Client: The target is a DUF4357 domain-containing protein from Lactobacillales. What does its binding site look like?

Consultant: It combines strands, helices and loops, with both hydrophobic and charged side chains. All structures and outcomes here are computed, not measured, so real binding may differ.

Client: The target sequence is: MNQGKKETIIAHGKQTSEGFVIFKGSNIKPVTVKSVPAKTLKDRERANLDDNFVLLEDTLFNSPSSAASFVTGYSINGKDAWKDEKGRTLNEIEKSE

The starting antibody Fv is: VH: QVQLVQSGAEVKKPGSSVKVSCKASGGSISNNPFSWVRQAPGQGLEWMGWINQILRDINYAQKFQGRVIITADESSNTAYMELNSLKSEDTAVYYCAKNKDEDTDGFELWYPIIPDIWGQGTMVTVSS VL: DIVLTQTPLSLPVSLGDQASISCRSSQSLLNSNGNTYLHWYLQKPGQSPKLLIYKVSNRDSGVPDRFSGSGSGTDFTLKISRVEAEDLGVYFCSQSKNDDSVTFGAGTKLELK

The predicted pose of the binder on its target:
């Protein structure tokens, strides 16, 4: 049985001046939903992923949302999904600044 | 600083249902996954399922699939677990638990299930 | 489901002793991303479980350094270098290799001789 859909994943990243970077060693959900954005599919085809859907190199995305969709396989608001070590979202951090 | 306060003890008859609430304070229920775990008297721990509203991720343990419904109400900052078709074997303390935030530099998405901050527990007794 | 077998089920100690608790998994807990999702909890009488160690060897915030976790694959150990009265209770290992099947060991009761 393919366990990749069930397997626990975790992705790590950082916002930079050039976009949002997902770090090498992050894994992603191997299955996407039917309504997945076409850009997400293209990003997955072009990314350096191993057979276990683990990133082999740091990968830059235009936005936190495109990075989050790359990980989850569905459209998601990245500013509400990515959390720092204190559990704060990007939106929460921006509002407190 | 997140605190979880659960609803009070309940006594139920076989065949009925129970809905246990778990109100969070000091943090948003929609920002972290929440698990439900039960413990029968004198027994070990049994994970029932979890919910993460942002990731649209709800998973139930196979044993409870079809009998358990886990939901969350963002406006009241409260998670719920409903267990249907109760049997005497369902007599247990039911816990909700907030998942651990990973201790890392930068940002994370999608989280391993690691119950960290637990509610006080709700005793549910099923007897005829 | 992944079965976790703890030994011993009861561990009588004197204060100041070293204690060692074993957890064996029915299959490898190694994730494809290199992490191993094996965790340890303490439940004191009348209390909710408390997370001690996550991902084999990482102490949760506020957990004393006399607690240490080790192991890989299927075999894991929790050690307490010098047992104190506050350490008494039931210890559980737990695994979360998959996101729909979290399981716990049966527990090890650490108690005074």
């Amino acid at each position: 049985m393919n366990q990749g859909k069930k397997e626990t994943i975790i992705a790590h990243g950082k916002q930079t001046s050039e976009g949002f970077v997902i770090f090498k060693g992050s894994n992603i959900k191997p299955v996407t939903v039917k309504s997945v954005p076409a850009k997400t599919l293209k990003d997955r085809e072009r990314a350096n992923l191993d057979d276990n859907f683990v990133l082999l190199e740091d990968t830059l995305f235009n936005s936190p949302s495109s990075a989050a969709s790359f990980v989850t396989g569905y459209s998601i608001n990245g500013k509400d999904a990515w959390k720092d070590e204190k559990g704060r979202t990007l939106n929460e951090i921006e509002k407190s600044e | 600083q997140v605190q979880l306060v659960q609803s009070g003890a309940e006594v139920k008859k076989p065949g009925s249902s129970v809905k246990v609430s778990c109100k969070a304070s000091g943090g948003s229920i929609s920002n972290n996954p929440f698990s439900w775990v039960r413990q029968a008297p004198g027994q070990g721990l049994e994970w029932m399922g979890w919910i993460n509203q942002i990731l649209r991720d709800i998973n139930y343990a196979q044993k409870f699939q079809g009998r358990v419904i886990i939901t969350a109400d963002e406006s009241s900052n409260t998670a719920y677990m409903e267990l249907n078709s109760l049997k005497s074997e369902d007599t247990a303390v039911y816990y909700c638990a907030k998942n651990k935030d990973e201790d890392t530099d930068g940002f994370e998405l999608w989280y391993p299930i690691i119950p960290d901050i637990w509610g006080q527990g709700t005793m549910v007794t099923v007897s005829s | 489901d992944i079965v976790l077998t703890q030994t011993p089920l009861s561990l009588p100690v004197s204060l100041g002793d070293q204690a060692s608790i074993s957890c064996r998994s029915s299959q490898s807990l190694l994730n494809s991303n290199g992490n191993t999702y094996l965790h340890w909890y303490l439940q004191k009488p009348g209390q909710s479980p408390k997370l001690l160690i996550y991902k084999v060897s990482n102490r949760d915030s506020g957990v004393p350094d006399r607690f240490s976790g080790s192991g890989s694959g299927t075999d894991f150990t929790l050690k307490i270098s010098r047992v104190e009265a506050e350490d008494l209770g039931v210890y559980f290992c737990s695994q979360s290799k998959n996101d729909d099947s979290v399981t716990f060991g049966a527990g090890t009761k650490l108690e005074l001789k």

Consultant: Numbering is sequential along each chain. Residues marked VH or VL are the binder's; the rest are the target's. The parent sequence is the best design so far.

Client: How does VH D101E + VL N31F fare against the starting design?

Consultant: It is predicted to fare far worse. VH D101, in CDR-H3, only grazes the target, but VL N31, in CDR-L1, hydrogen-bonds to N27 and the T8 backbone. Phenylalanine cannot supply those bonds, though with no reliable pose that explanation is tentative.

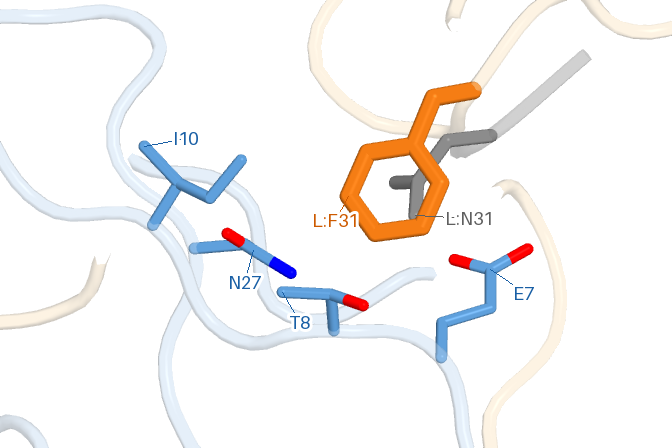
VL N31F is shown with target E7, T8, I10 and N27, the old side chain gray, the new one orange and target residues blue. Here and below, any dashes link polar atoms that lie close in one sampled model; a bond that most other predictions lack is treated as absent in the text.

Client: Can VH Y111W + VL N31I out-bind the parent sequence?

Consultant: No, it is predicted to fall far short. Either aromatic at VH 111, in CDR-H3, rests against K83. VL I31 still packs against E7 but loses the amide's hydrogen bonds, plausibly the greater cost.

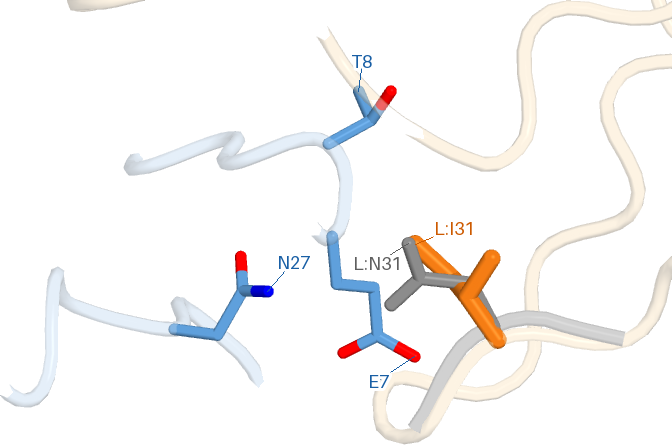
VL N31I is shown with target E7, T8 and N27.

Client: Would VH D101P + VL K97S + VL N98S outcompete the parent sequence?

Consultant: No, it would plausibly lose by a wide margin. In CDR-L3, VL S97 keeps the backbone bonds to T8, while the shorter VL S98 gives up packing against K6. VH P101 remains peripheral, though proline could constrain CDR-H3.

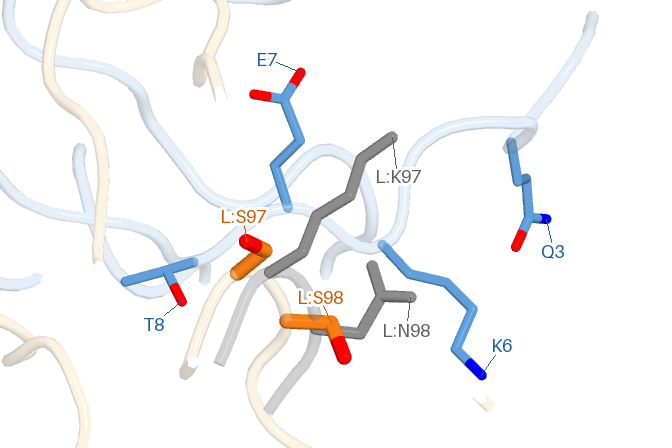
VL K97S + VL N98S is shown with target Q3, K6, E7 and T8.

Client: Rate VH W110I + VL N31D as positive, negative or null for affinity.

Consultant: Strongly negative, the prediction says. VH W110, in CDR-H3, lies against I9, K29 and T72. Aspartate at VL 31 loses the amide's hydrogen-bond donor and could repel E7. No dependable pose emerges to test that idea.

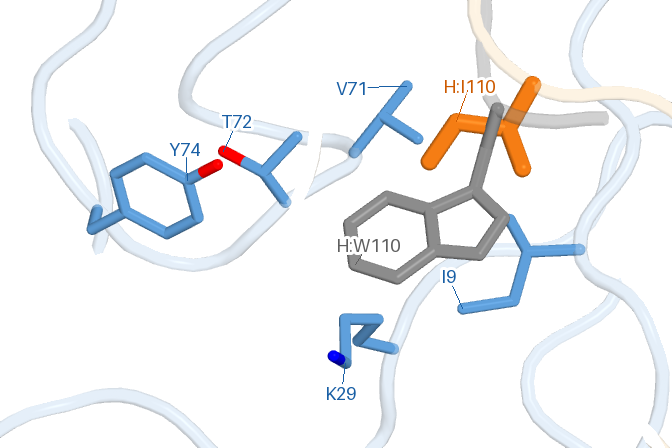
VH W110I is shown with target I9, K29, V71, T72 and Y74.

Client: Could VH N32E + VH Y111R cost the binder some grip?

Consultant: Yes, the predicted grip loosens greatly. VH N32, in CDR-H1, brushes K83, and VH Y111 packs against it. Arginine might be unwelcome beside that lysine, but the placement is too uncertain to tell.

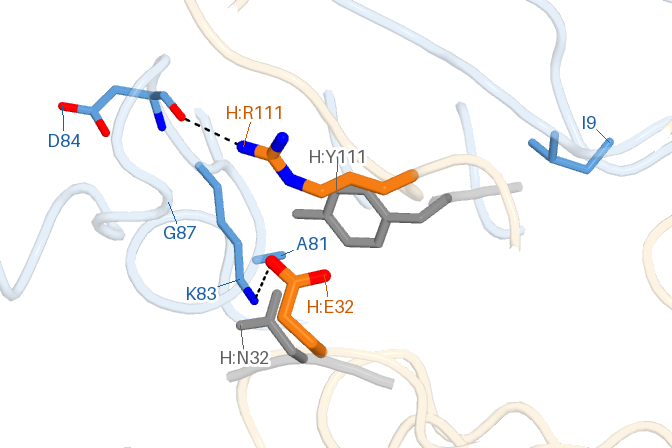
VH Y111R + VH N32E is shown with target I9, A81, K83, D84 and G87.

Client: I'm tempted to drop VH I54N + VH E108Y. Would I miss a better binder?

Consultant: Yes, it is predicted to bind better and becomes the parent sequence. In CDR-H2, VH N54 trades packing against D80 and A81 for a hydrogen bond to the D80 backbone. In CDR-H3, VH Y108 keeps glutamate's bonds to H12 and K83 while its ring covers I10 as well as H12. Either substitution could contribute.

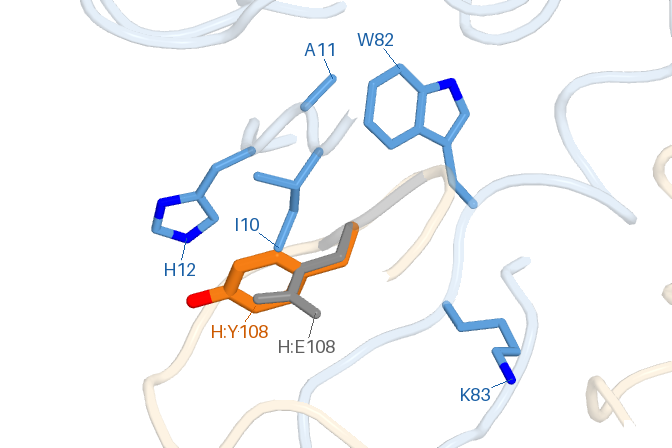
VH E108Y is shown with target I10, A11, H12, W82 and K83.

Client: How does VH N54V + VH W110E compare with the parent sequence?

Consultant: Far worse, in the prediction. VH V54 packs against A81 but cannot hydrogen-bond to D80. VH E110 keeps I9 contact and forms a salt bridge with K29, yet leaves T72. A charge beside that partly hydrophobic patch may be costly.

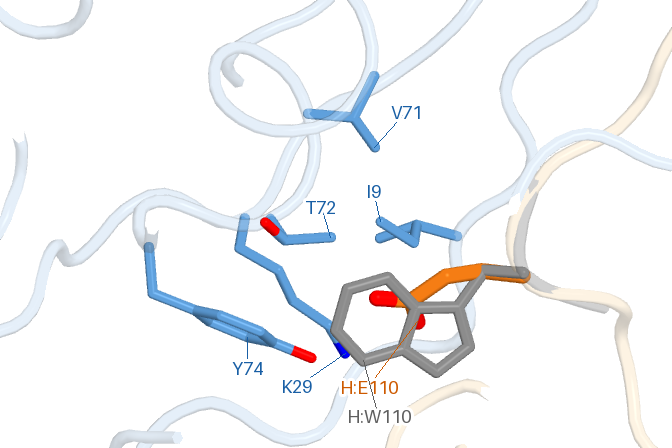
VH W110E is shown with target I9, K29, V71, T72 and Y74.

Client: Can VH Y108E + VH W110N bind more tightly?

Consultant: No, it is expected to fall short. VH E108 still touches I10 and H12 but lacks tyrosine's hydrogen bond to H12. VH N110 bonds to the I9 backbone in place of tryptophan's broad packing. Less surface is probably covered overall.

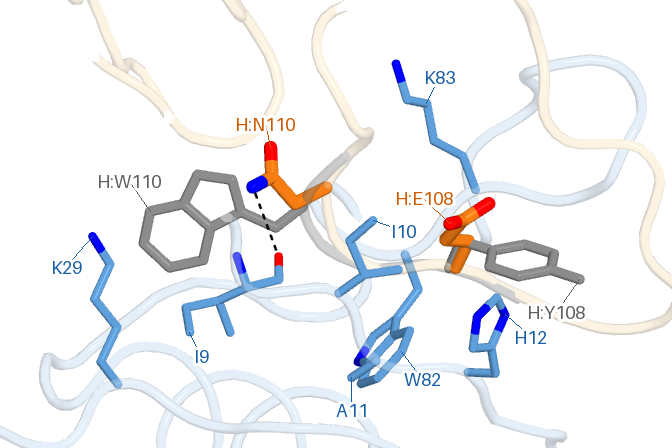
VH Y108E + VH W110N is shown with target I9, I10, A11, H12, K29, W82 and K83.

Client: Would VH D57E + VH L109I outcompete the parent sequence?

Consultant: Yes, plausibly it would, and both are carried forward. VH D57, in CDR-H2, has no lasting contact, whereas the longer glutamate reaches Y74 with a hydrogen bond. VH I109, in CDR-H3, fills the same hydrophobic pocket as leucine, lined by A68, V71, A81 and W82. The new bond is the more visible explanation, but it is not isolated.

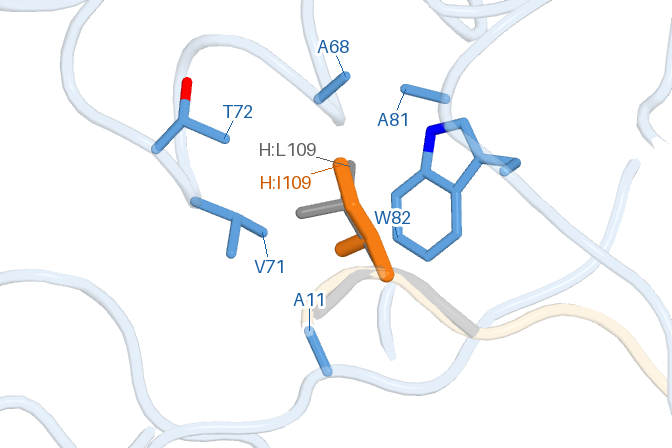
VH L109I is shown with target A11, A68, V71, T72, A81 and W82.

Client: How would you rate VH D101N + VH W110S + VL N98Y for affinity?

Consultant: Positive, most likely, making this the parent sequence. VH N101 stays peripheral, and VL Y98 extends packing from K6 to E7. VH S110 touches I10 instead of I9, K29 and T72, while VH Y111 now packs against I9 and pairs with its backbone. Removing tryptophan may let the loop settle there, though the three share the credit.

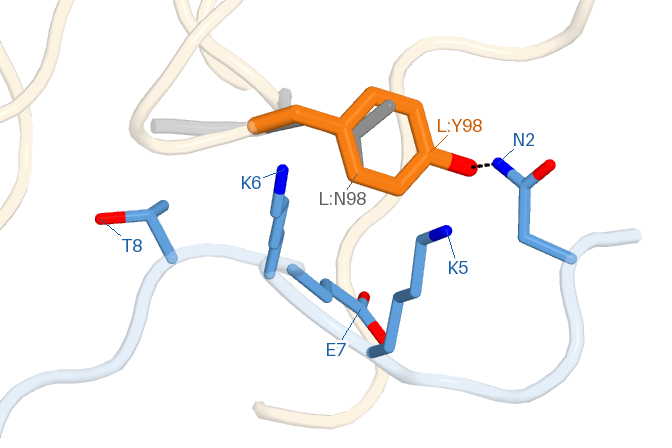
VL N98Y is shown with target N2, K5, K6, E7 and T8.

Client: Could VH Y108L + VH I109V + VH Y111I weaken the grip?

Consultant: Yes, the modelled grip loosens sharply. VH L108 cannot hydrogen-bond to H12. VH V109 no longer reaches A68 or T72, which isoleucine now contacts. VH I111 loses the backbone bonds to T8 and I9 and the packing against K29. These smaller side chains seem to underfill the site.

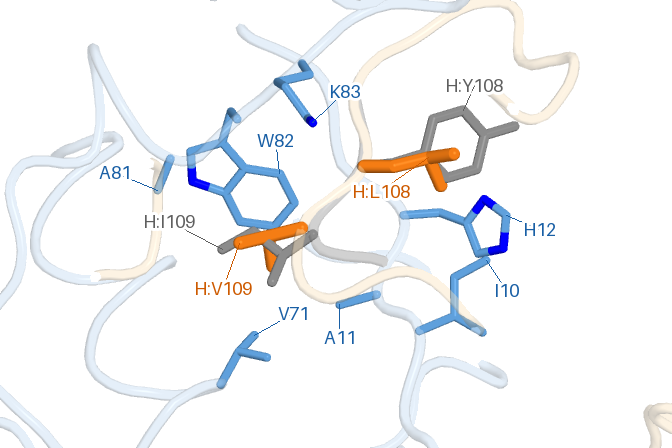
VH I109V + VH Y108L is shown with target I10, A11, H12, V71, A81, W82 and K83.

Client: Would skipping VH F107T + VL N33H mean missing a better binder?

Consultant: No, predicted binding declines steeply. In CDR-H3, threonine adds a bond to G13 but abandons F20, L90 and I93, a hydrophobic cluster suited to VH F107's ring. In CDR-L1, VL H33 keeps its bond to N27 and gains I10, but neighboring VL N31 loses its bonds to T8 and N27.

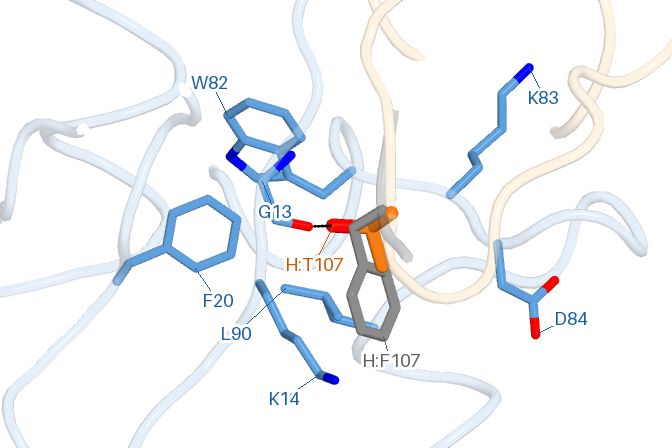
VH F107T is shown with target G13, K14, F20, W82, K83, D84 and L90.

Client: How does VH R56W + VH I109H + VL N31G fare?

Consultant: It is expected to fare far worse. VH W56, in CDR-H2, loses arginine's bond to the S75 backbone. VH H109 bonds to the A81 backbone but leaves A68 and V71, probably a poor exchange in a hydrophobic pocket. VL G31 forfeits the bonds to E7, T8 and N27.

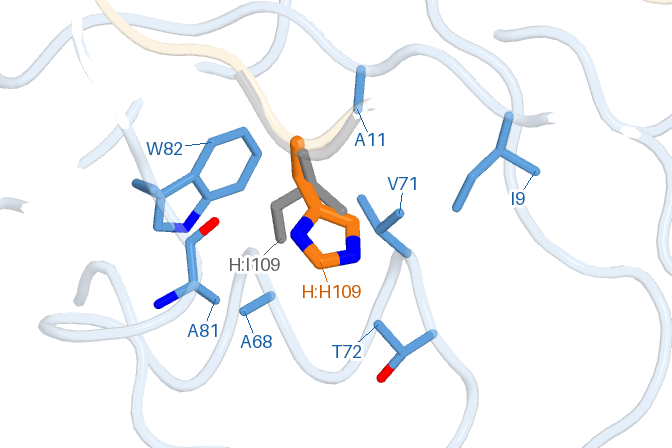
VH I109H is shown with target I9, A11, A68, V71, T72, A81 and W82.

Client: Can VH L55T + VL N31M beat the parent sequence?

Consultant: No, the prediction has it falling short. VH T55, in CDR-H2, keeps the backbone bond to Y74 and shifts its packing from A81 to I76. VL M31 lies against E7 and T8 without asparagine's hydrogen bonds, and VL D99, in CDR-L3, loses its salt bridge with K29. Packing seems a poor replacement for these polar links.

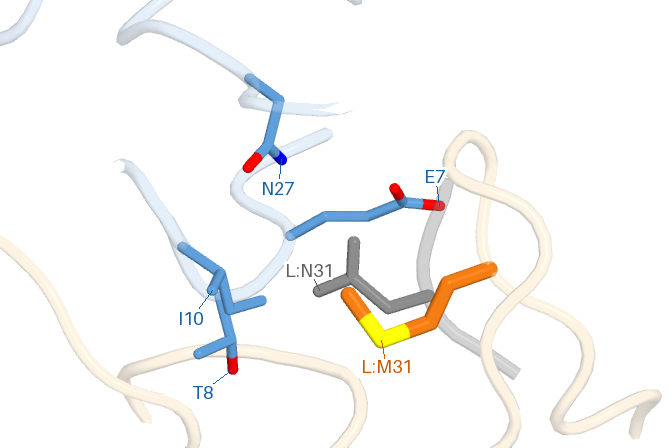
VL N31M is shown with target E7, T8, I10 and N27.

Client: Would VL N31Y + VL Y98F win out for the target?

Consultant: No, it is predicted to lose heavily. VL F98 packs against K6 and E7 as tyrosine does. VL Y31 merely rests on T8, and VL N33 also loses N27, so disruption of the CDR-L1 hydrogen bonds is the likelier cause.

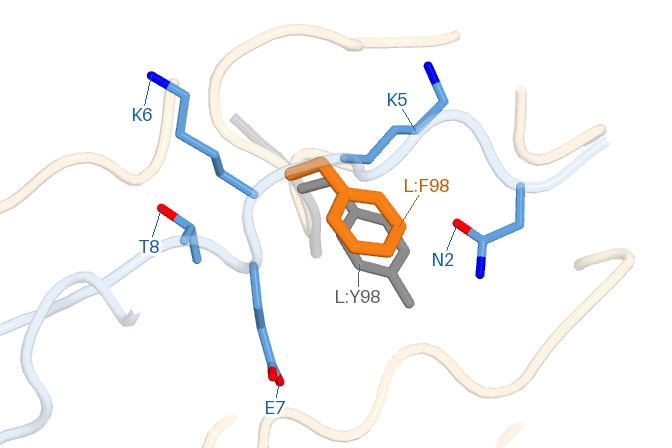
VL Y98F is shown with target N2, K5, K6, E7 and T8.

Client: Is VH R56K + VH F107Y positive, negative or null for affinity?

Consultant: Null, most likely, so the parent sequence stays. VH Y107 preserves phenylalanine's contacts, including F20, L90 and I93. VH K56 loses the S75 bond, which suggests that bond is dispensable, unless the two effects cancel.

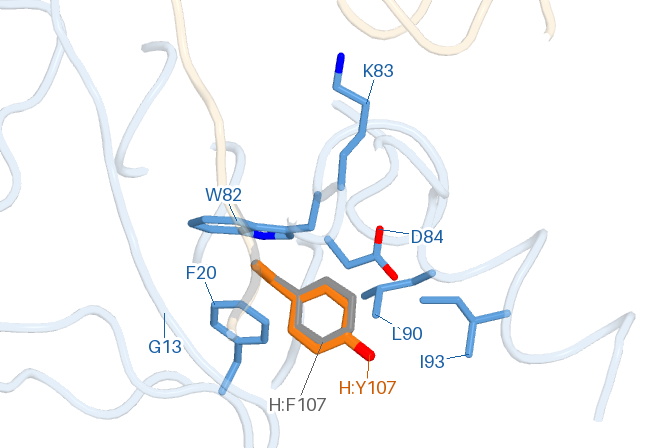
VH F107Y is shown with target G13, F20, W82, K83, D84, L90 and I93.

Client: Could VH P33A + VH G106S loosen the hold?

Consultant: No, the predicted hold stays about the same, and neither is kept. VH A33, in CDR-H1, gives up only a glancing contact with K83. VH S106, in CDR-H3, adds a hydrogen bond to H12, perhaps worth little where water competes.

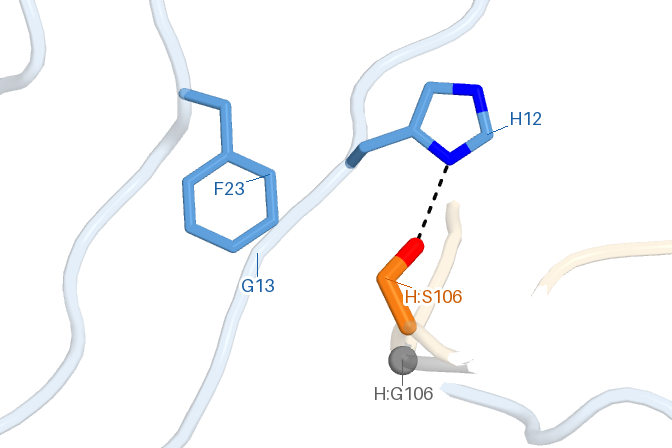
VH G106S is shown with target H12, G13 and F23.

Client: If I drop VH Y108G + VH I109L + VL D99V, do I miss a better binder?

Consultant: No, binding is expected to decline greatly. VH G108 keeps the backbone bond to K83 but has no side chain for I10 and H12. VH L109 misses T72, and VL V99 loses the T8 hydrogen bond and K29 salt bridge. The missing ring and charge probably matter most.

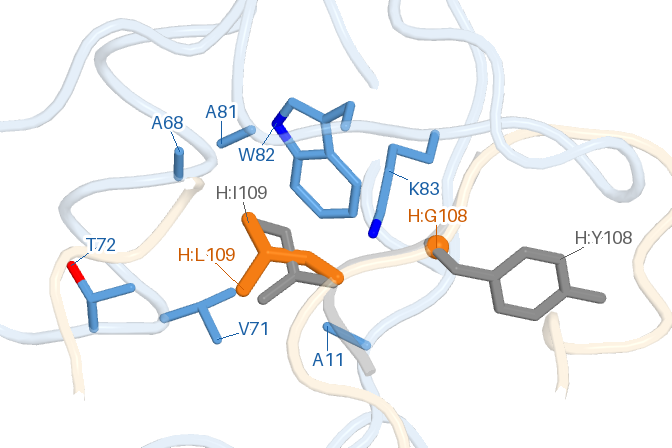
VH I109L + VH Y108G is shown with target A11, A68, V71, T72, A81, W82 and K83.

Client: Which candidate is best overall?

Consultant: The one carrying VH I54N + VH D57E + VH D101N + VH E108Y + VH L109I + VH W110S + VL N98Y. It is predicted to bind far better than the start, with a confidently modelled interface.

Its sequence is: VH: QVQLVQSGAEVKKPGSSVKVSCKASGGSISNNPFSWVRQAPGQGLEWMGWINQNLREINYAQKFQGRVIITADESSNTAYMELNSLKSEDTAVYYCAKNKNEDTDGFYISYPIIPDIWGQGTMVTVSS VL: DIVLTQTPLSLPVSLGDQASISCRSSQSLLNSNGNTYLHWYLQKPGQSPKLLIYKVSNRDSGVPDRFSGSGSGTDFTLKISRVEAEDLGVYFCSQSKYDDSVTFGAGTKLELK

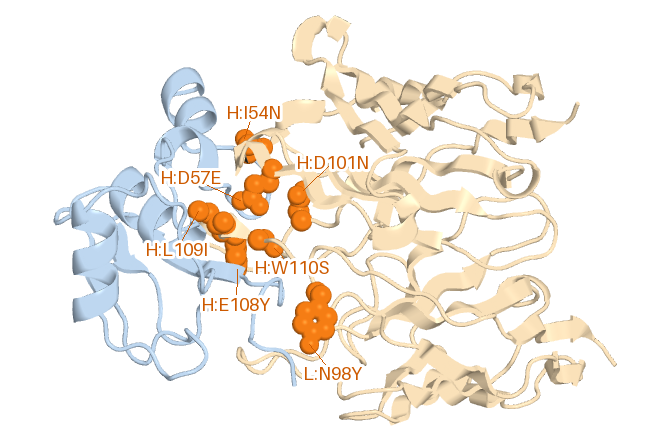
The whole final complex is shown with the target pale blue, the binder pale orange and side chains that differ from the start as orange spheres.

Client: So what does this target want from a binder?

Consultant: The predictions favor a CDR-H3 that pairs its backbone with I9, A11, G13 and K83. It suits an aromatic at VH 107 for F20, L90 and I93, tyrosine at VH 108 over I10 and H12, and isoleucine at VH 109 in the hydrophobic pocket. Serine at VH 110 works alongside tyrosine at VH 111.

Around that core, they favor asparagine at VH 54 for the D80 backbone, glutamate at VH 57 for Y74, an aromatic at VL 98 against K6 and E7, and aspartate at VL 99 for K29. VL N31 looks worth preserving for E7, T8 and N27, since every candidate replacing it loses, although each also carries other substitutions.

They disfavor shrinking the hydrophobic anchors, putting polar groups in their pockets, and trading the light chain's hydrogen bonds for bulk.